# Side-chain substitutions in a minibinder against an effector binding domain

The binder covered a largely nonpolar surface of an effector binding domain-containing protein from Undibacterium, where aromatic side chains lay among prolines, methionines and exposed loop backbone. The 84-residue minibinder met this surface mainly through its first helix, with its second helix alongside.

Target sequence: MKQQQIAGFYVSGPCVRTTNAAETGPNGRIPGLWGSFFASQPDLSQSMYGVYSHYASDLHGEFNVTAGVKADIDTTPGVHIQSGSYLAFPAQGTMPDAIIQTWQTIWEHFAQQHDYERAYGTDFEEYLGPESGIIYIGIKPRSV

Starting binder sequence: RREEPYTRREAERVVTRVALLALLELKEALGGSPAMREAARAFLAAYEEAVERGMRLRDPEDMERLLRALRERFRAIREEFASR

Predicted starting complex, target first:
């Protein structure tokens, strides 16, 4: 993984509110979200994103998920990816399994102490191809 | 067998996983091609049909057959438009 600065940008697409616990059960909302994204006939020349935002707390609480493409302006429905420092975790392998496995690496990484911690502003997945993606995790200096 | 047909959420769960991979394969093959818009419409139509047909099923083996057919349909769409 690699730390980098990200200039903020807009992602246009539908959104749901959910929890990680809900997504492991039969009433998970993320598959329907991607269905709504497909139905919107998005500009597929742009990279596809999954954006996690509006966290109620941490990984255990509610959050928004937006499935979309980069947009030139703020749109509704849509979300702004915050400018800031991110850790980029490459996801290599067949989608979506590679993304799922990379999230487990991310959770293990942040279970250890570092001089940074998760910001819980925006986190996002960039889908580059059928075997390639990147997950970006927003970070901030660790509170003492 | 199931007592009730698959719900929309249940059908979406399995169909979307197939469709997301296929969409990424389509983007890789057609990227900035002028054919991409028409291919995307064909892709969407196949996706919607698969969800609707899945909601009428009660047998997991029938669902598996539906998903296998859908993978083949997505591959055919990709190949047809990539040859243009």
């Amino acid at each position: 993984m690699k730390q980098q600065q990200i200039a903020g940008f807009y992602v246009s697409g539908p959104c749901v509110r959910t929890t990680n616990a809900a997504e492991t059960g039969p009433n998970g909302r993320i598959p329907g979200l991607w269905g709504s994204f497909f139905a919107s006939q998005p500009d597929l020349s742009q990279s596809m994103y999954g954006v996690y935002s509006h966290y109620a707390s941490d990984l255990h609480g509610e959050f928004n998920v937006t499935a979309g493409v980069k947009a030139d302006i703020d749109t509704t429905p849509g979300v702004h990816i915050q400018s800031g420092s991110y850790l980029a975790f490459p996801a290599q392998g067949t989608m979506p399994d590679a993304i799922i496995q990379t999230w487990q690496t991310i959770w293990e990484h942040f279970a250890q102490q570092h001089d940074y911690e998760r910001a819980y502003g925006t986190d996002f997945e960039e889908y580059l191809g059928p075997e390639s993606g990147i997950i970006y995790i927003g970070i901030k200096p660790r509170s003492v | 067998r199931r007592e009730e047909p698959y719900t929309r959420r249940e059908a979406e769960r399995v169909v979307t996983r197939v469709a997301l991979l296929a969409l990424l394969e389509l983007k890789e093959a057609l990227g900035g091609s002028p054919a991409m818009r028409e291919a995307a419409r064909a892709f969407l139509a196949a996706y919607e049909e698969a969800v609707e047909r899945g909601m009428r099923l009660r047998d997991p083996e029938d669902m598996e057959r539906l998903l296998r057919a859908l993978r083949e349909r997505f591959r055919a769409i990709r190949e047809e438009f990539a040859s243009r």

All structures and effects on binding were computed, and none was measured experimentally. Each mutant was built from the best design so far, called the reference, and compared with it.

## Helix 1 and the nonpolar center

When L24Y was introduced, the predicted complex was far weaker. Binder Leu24, in helix 1, had nestled among target Met48, Met95, Tyr127, Gly129 and Pro130, whereas the mutant could not be placed reliably on the target. The tyrosine ring was probably a poor fit for this hydrophobic pocket.

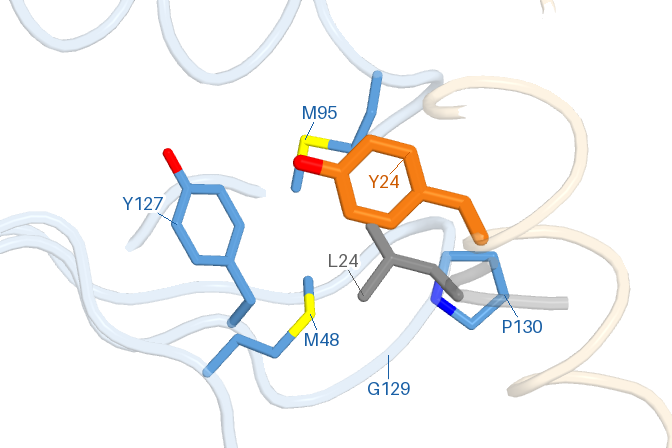
L24Y beside target Met48, Met95, Tyr127, Gly129 and Pro130, with the old side chain gray, the new one orange and target residues blue. These views use one predicted model apiece and draw its polar contacts as dashes; the description keeps to bonds found in a majority of the models.

Once A19E was introduced, the modelled interaction weakened sharply. Binder Ala19, also in helix 1, had rested against target Phe38, and no dependable binding mode emerged with glutamate. A longer, charged side chain would plausibly be both crowded and stripped of water there.

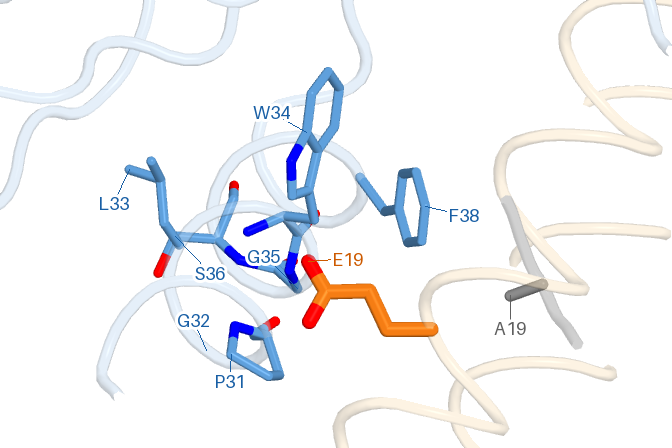
A19E, laid onto the earlier design's pose, near target Trp34, Gly35 and Phe38.

For K27R, the computed verdict was a gain. Binder Lys27 had hydrogen-bonded to the backbone of target Leu44 and Gln46 and leaned on Met48. Arginine preserved these interactions and added contact with target Leu44, although binder Leu44 lost touch with target Gln41. The broad guanidinium group may have covered this loop better while still donating hydrogen bonds. This mutant became the reference.

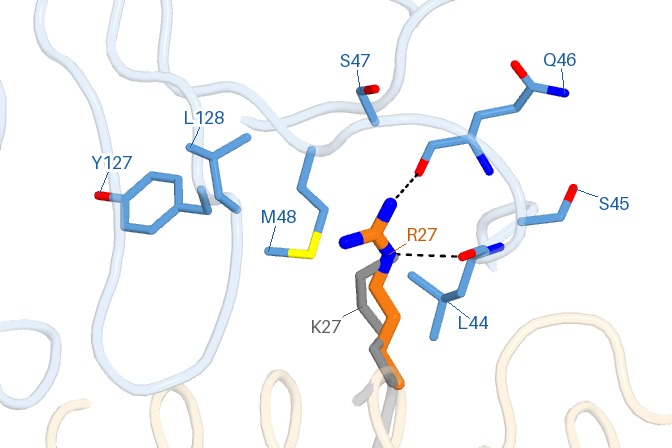
K27R beside target Leu44, Gln46 and Met48.

L24Q was predicted to be highly unfavorable for binding. Binder Leu24 had occupied the pocket between target Met48, Met95 and Tyr127, but glutamine left the binder's position uncertain. Since the side chains are similar in size, the likely cost lay in burying an amide or losing leucine's shape.

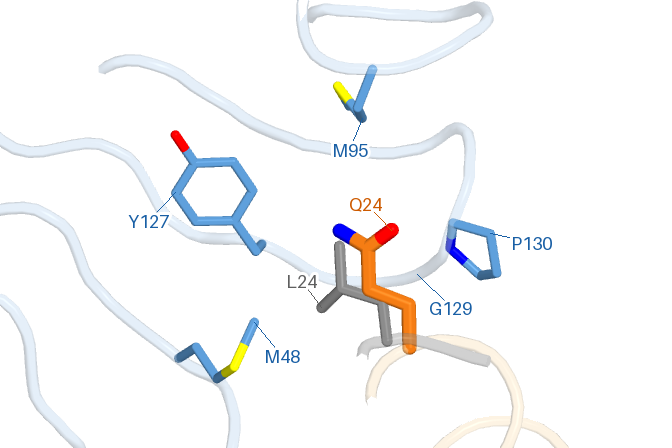
L24Q with target Met48, Met95, Tyr127, Gly129 and Pro130.

With L24W and R27H in place, predicted binding fell steeply. No reliable complex was obtained to replace the binder's Leu24 pocket contacts and Arg27 hydrogen bonds. Tryptophan may have overfilled the pocket, and histidine may have been too short to reach the target backbone, but their effects were not separated.

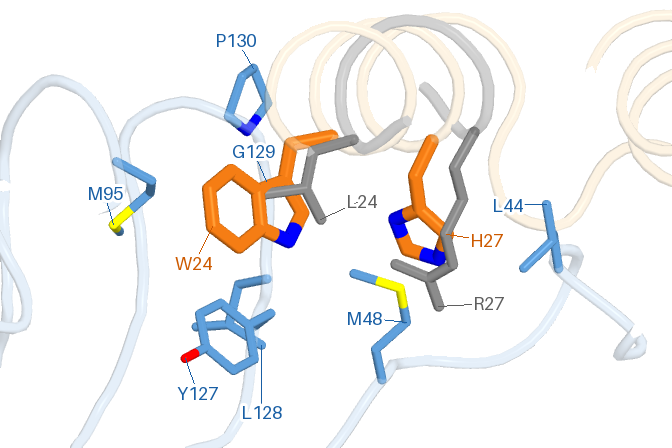
L24W and R27H near target Leu44, Met48, Met95, Tyr127 and Pro130.

## Helix 1 and the flanking prolines

The net result of E10Y with R17Y was much poorer predicted binding. Binder Glu10 had touched target Pro26, while binder Arg17 had lain against Pro96 and formed a salt bridge with Asp97. The mutant found no convincing placement. Tyrosine could not replace that charge pairing, a possible cause, though either substitution could have been responsible.

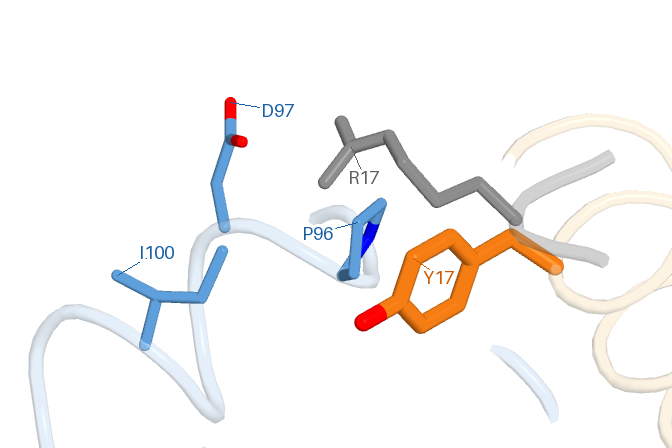
R17Y near target Pro96, Asp97 and Ile100.

When R13L was introduced, the modelled complex was weaker. Leucine kept binder Arg13's contact with target Pro31 but not its hydrogen bond to the Gly25 backbone. Binder Arg9 also drew away from target Asn27, while binder Thr16 and Leu20 gained contact with target Phe38. Weaker polar anchoring at this end of helix 1 may have outweighed the added packing.

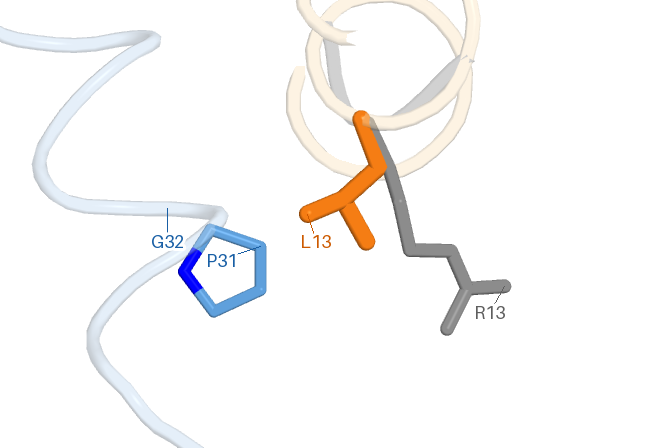
R13L near target Pro31 and Gly32, with the old binder laid onto the new pose.

Once L21V was introduced, the predicted interaction weakened greatly. Binder Leu21 had reached target Thr94 and Pro130, whereas valine made no lasting contact. Binder Arg9 again lost its hydrogen bond to target Asn27, and new contacts elsewhere did not compensate. Valine is short and branches at the β-carbon, which suits helices poorly, so it may have disturbed the seating of helix 1.

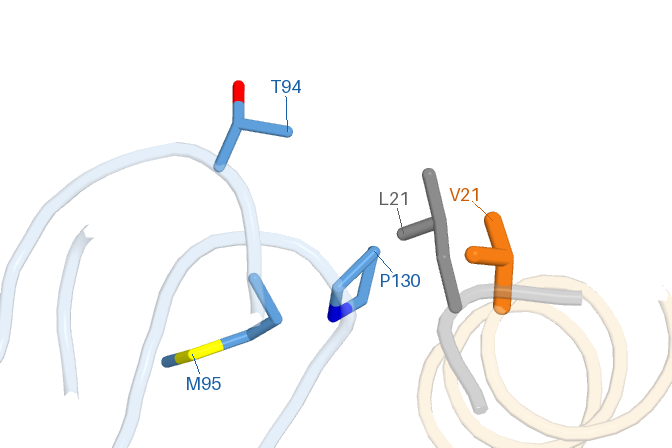
L21V near target Thr94, Met95 and Pro130.

## Helix 2 and the rim of the pocket

For L44V, the computed verdict was a gain. In binder helix 2, valine touched target Phe38 and Ala39 just as leucine had, and binder Leu20 gained contact with Phe38. The smaller side chain may have let the helices settle around that ring, although the contacts offered only a partial explanation. The reference now carried K27R and L44V.

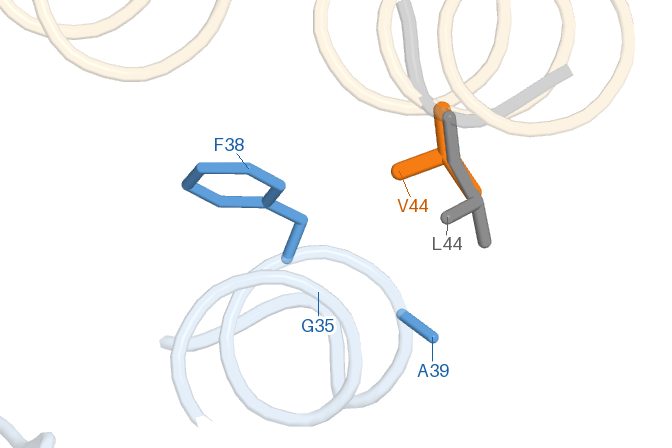
L44V beside target Gly35, Phe38 and Ala39.

L21K with M36Q was roughly neutral for predicted binding. Binder Lys21 only grazed target Thr94, Met95, Pro130 and Glu131, where leucine had made steady contact. In helix 2, Gln36 kept methionine's contact with target Leu44 and added hydrogen bonds to that residue's backbone and to target Asp43. Binder Leu26 also reached target Leu44, while binder Arg13 lost its bond to Gly25. Gains and losses may have cancelled, and the reference was unchanged.

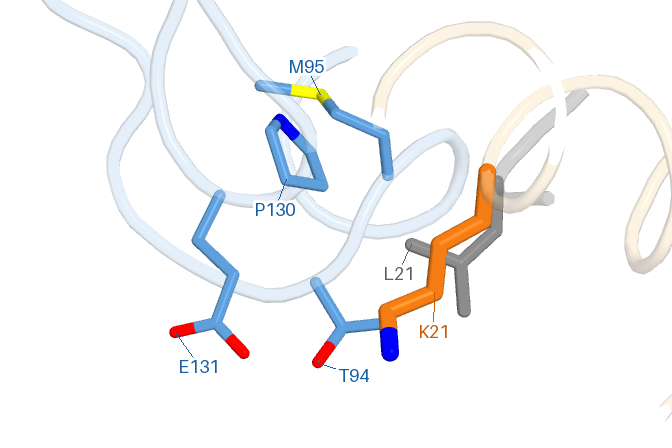
L21K near target Thr94, Met95, Pro130 and Glu131.

With L21I and Y47V in place, modelled binding fell sharply. Binder Ile21 contacted target Met95 and Pro96 instead of Thr94 and Pro130. In helix 2, Val47 still touched target Phe38 but lost tyrosine's contact with Gly35. Binder Thr16 also lost its hydrogen bond to the target Pro31 backbone, and binder Leu20 left Phe38. β-branching at position 21, removal of the aromatic ring, or both could have been at fault.

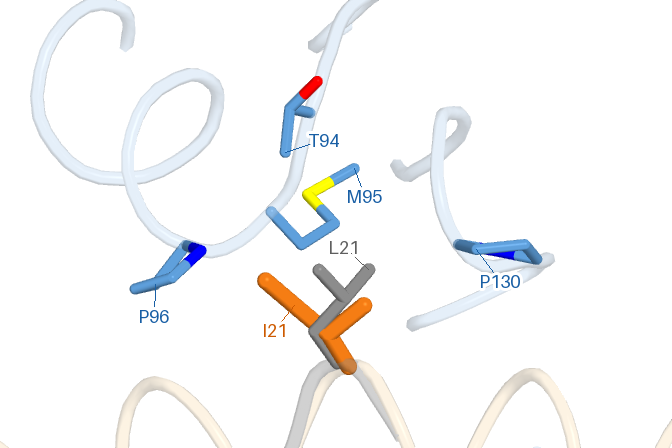
L21I with target Thr94, Met95, Pro96 and Pro130.

The net result of M36Q alone was much poorer predicted binding. Binder Met36 had lain against target Leu44, and this mutant had no trustworthy placement. Loss of a hydrophobic partner for that leucine was a possible cause, but the contacts did not explain why the same glutamine had been tolerated alongside L21K.

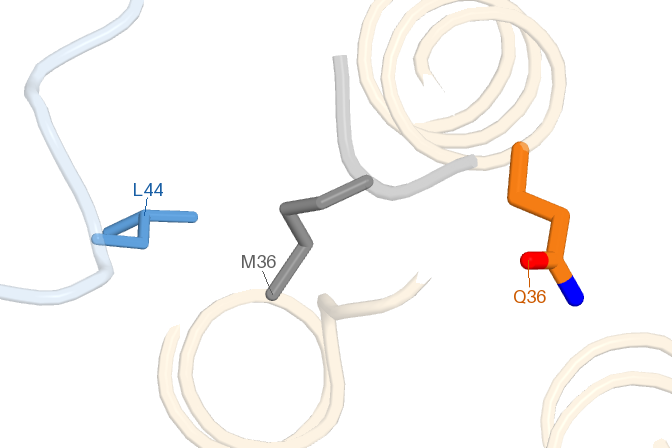
M36Q, laid onto the earlier design's pose, beside target Leu44.

When L21F and R41K were introduced, the predicted complex was weaker. Binder Phe21 retained contact with target Thr94 and Pro130 and added Met95. In helix 2, Lys41 only brushed target Gln41, against which arginine had rested. The rigid ring may have fitted awkwardly, or the lost arginine contact may have mattered; the pair did not distinguish these possibilities.

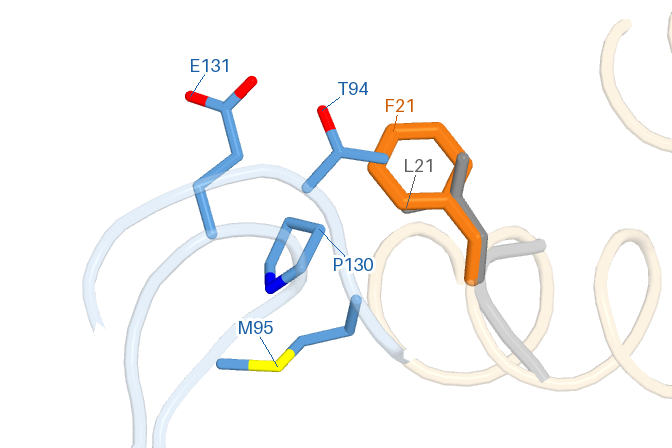
L21F near target Thr94, Met95, Pro130 and Glu131.

Once E52D was introduced, the modelled interaction persisted essentially unaltered. Neither glutamate nor aspartate at this position in binder helix 2 had a stable contact with the target. Shortening the side chain while keeping its charge evidently mattered little, and the substitution was not retained.

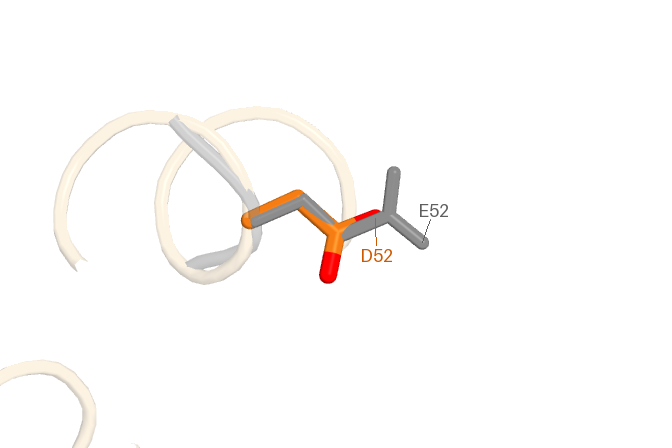
E52D, with no target residue close enough to be drawn.

## Along the binding face of helix 1

For L24S, the computed verdict was a large loss. Binder Leu24 had filled the space bounded by target Met48, Met95, Tyr127, Gly129 and Pro130, and with serine the binding mode was undefined. Small and polar, serine probably left this space empty. Together with the tyrosine and glutamine mutants, this suggested that the pocket selected for both shape and hydrophobicity.

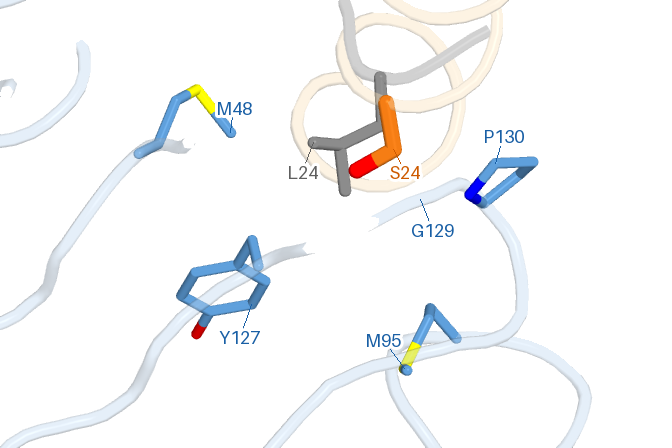
L24S with target Met48, Met95, Tyr127, Gly129 and Pro130.

R9P with A19N was predicted to be strongly unfavorable for binding. Binder Pro9 still touched target Asn27 but lacked arginine's hydrogen bond to its backbone, and any relief of repulsion from target Arg29 was insufficient. Binder Asn19 remained against target Phe38, yet the binder shifted and its Phe43 and Tyr47 lost that ring. Proline may have distorted helix 1, or asparagine may have crowded Phe38.

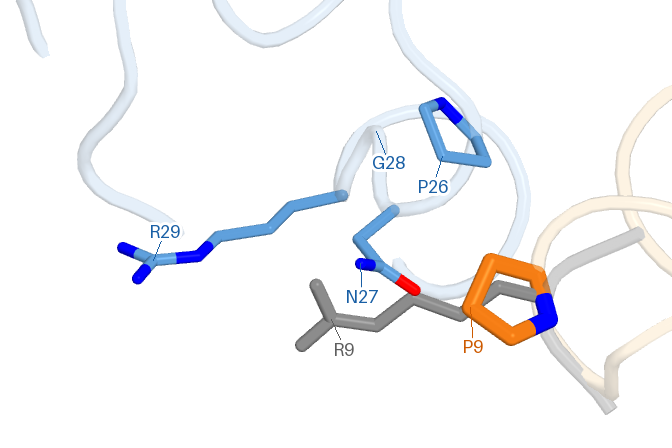
R9P near target Pro26, Asn27, Gly28 and Arg29.

With A19E in place, this time on the reference carrying K27R and L44V, predicted binding again fell steeply. The contact between binder Ala19 and target Phe38 gave way to an unresolved complex. The recurrence supported the inference that this site favored a small, nonpolar side chain.

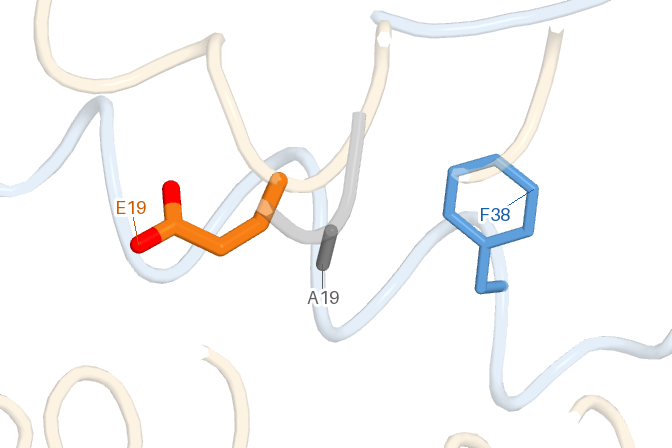
A19E beside target Phe38.

The net result of L23Y with R53E was improved predicted binding. Binder Tyr23 kept leucine's contacts with target Phe38, Leu44 and Met48 and extended to Phe37. Binder Arg27 lost its hydrogen bond to target Leu44, and position 53, in helix 2, had no persistent target contact before or after. Wider aromatic packing was a plausible explanation, but an indirect effect of the charge reversal was not excluded. Both substitutions entered the reference.

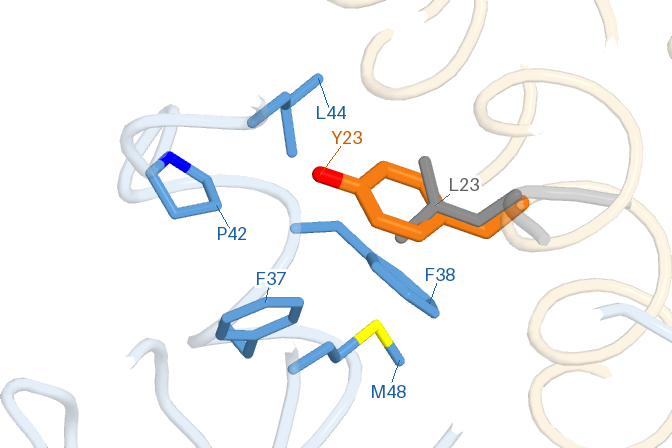
L23Y among target Phe37, Phe38, Pro42, Leu44 and Met48.

When L21M was introduced, the predicted complex was about as tight as before. Methionine maintained binder Leu21's contacts with target Thr94 and Pro130 and also touched Met95. A flexible, unbranched hydrophobic chain apparently served as well as leucine, but the added contact brought no advantage, and Leu21 was kept.

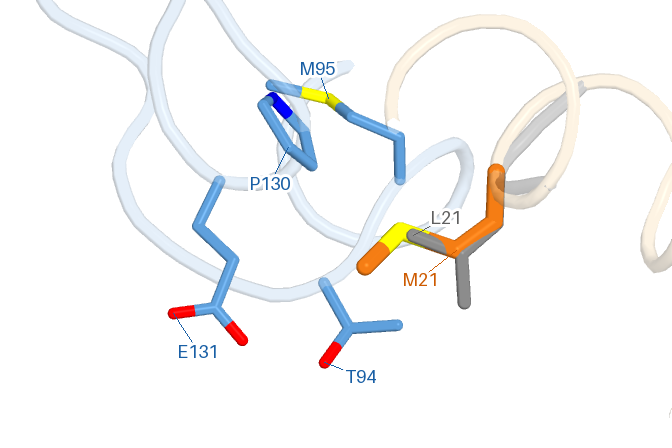
L21M near target Thr94, Met95, Pro130 and Glu131.

## The resulting interface

The best design carried L23Y, K27R, L44V and R53E. It was predicted to bind far better than the starting design, with a confidently modelled interface.

Final binder sequence: RREEPYTRREAERVVTRVALLAYLELREALGGSPAMREAARAFVAAYEEAVEEGMRLRDPEDMERLLRALRERFRAIREEFASR

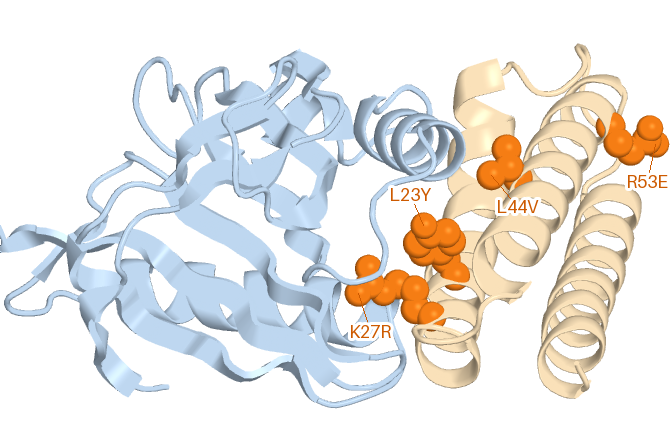
The whole final complex, with the target pale blue, the binder pale orange and side chains that differ from the start as orange spheres.

The predictions favored a closely fitted hydrophobic center. Binder position 24 was best served by leucine in the pocket formed by target Met48, Met95, Tyr127, Gly129 and Pro130, and every aromatic or polar replacement tried was costly. Around target Phe38, they favored a small alanine at binder position 19 and valine over leucine at 44, alongside the retained Leu20, Phe43 and Tyr47. Tyrosine at 23, reaching target Phe37, belonged to a favorable pair but was not tested alone. Leucine or methionine suited binder position 21, and methionine was the safer choice at 36.

At the edges, the predictions favored long hydrogen-bond donors, with arginine at binder position 27 beside the target Gln46 backbone and at 13 beside Pro31. Binder Arg9, Thr16 and Arg17 supplied further polar links to target Asn27, Pro31 and Asp97, though their individual contributions were not isolated. The clearest changes to avoid, on computed evidence, were placing a negative charge at binder position 19, putting a β-branched residue at 21, and enlarging or making polar the side chain at 24.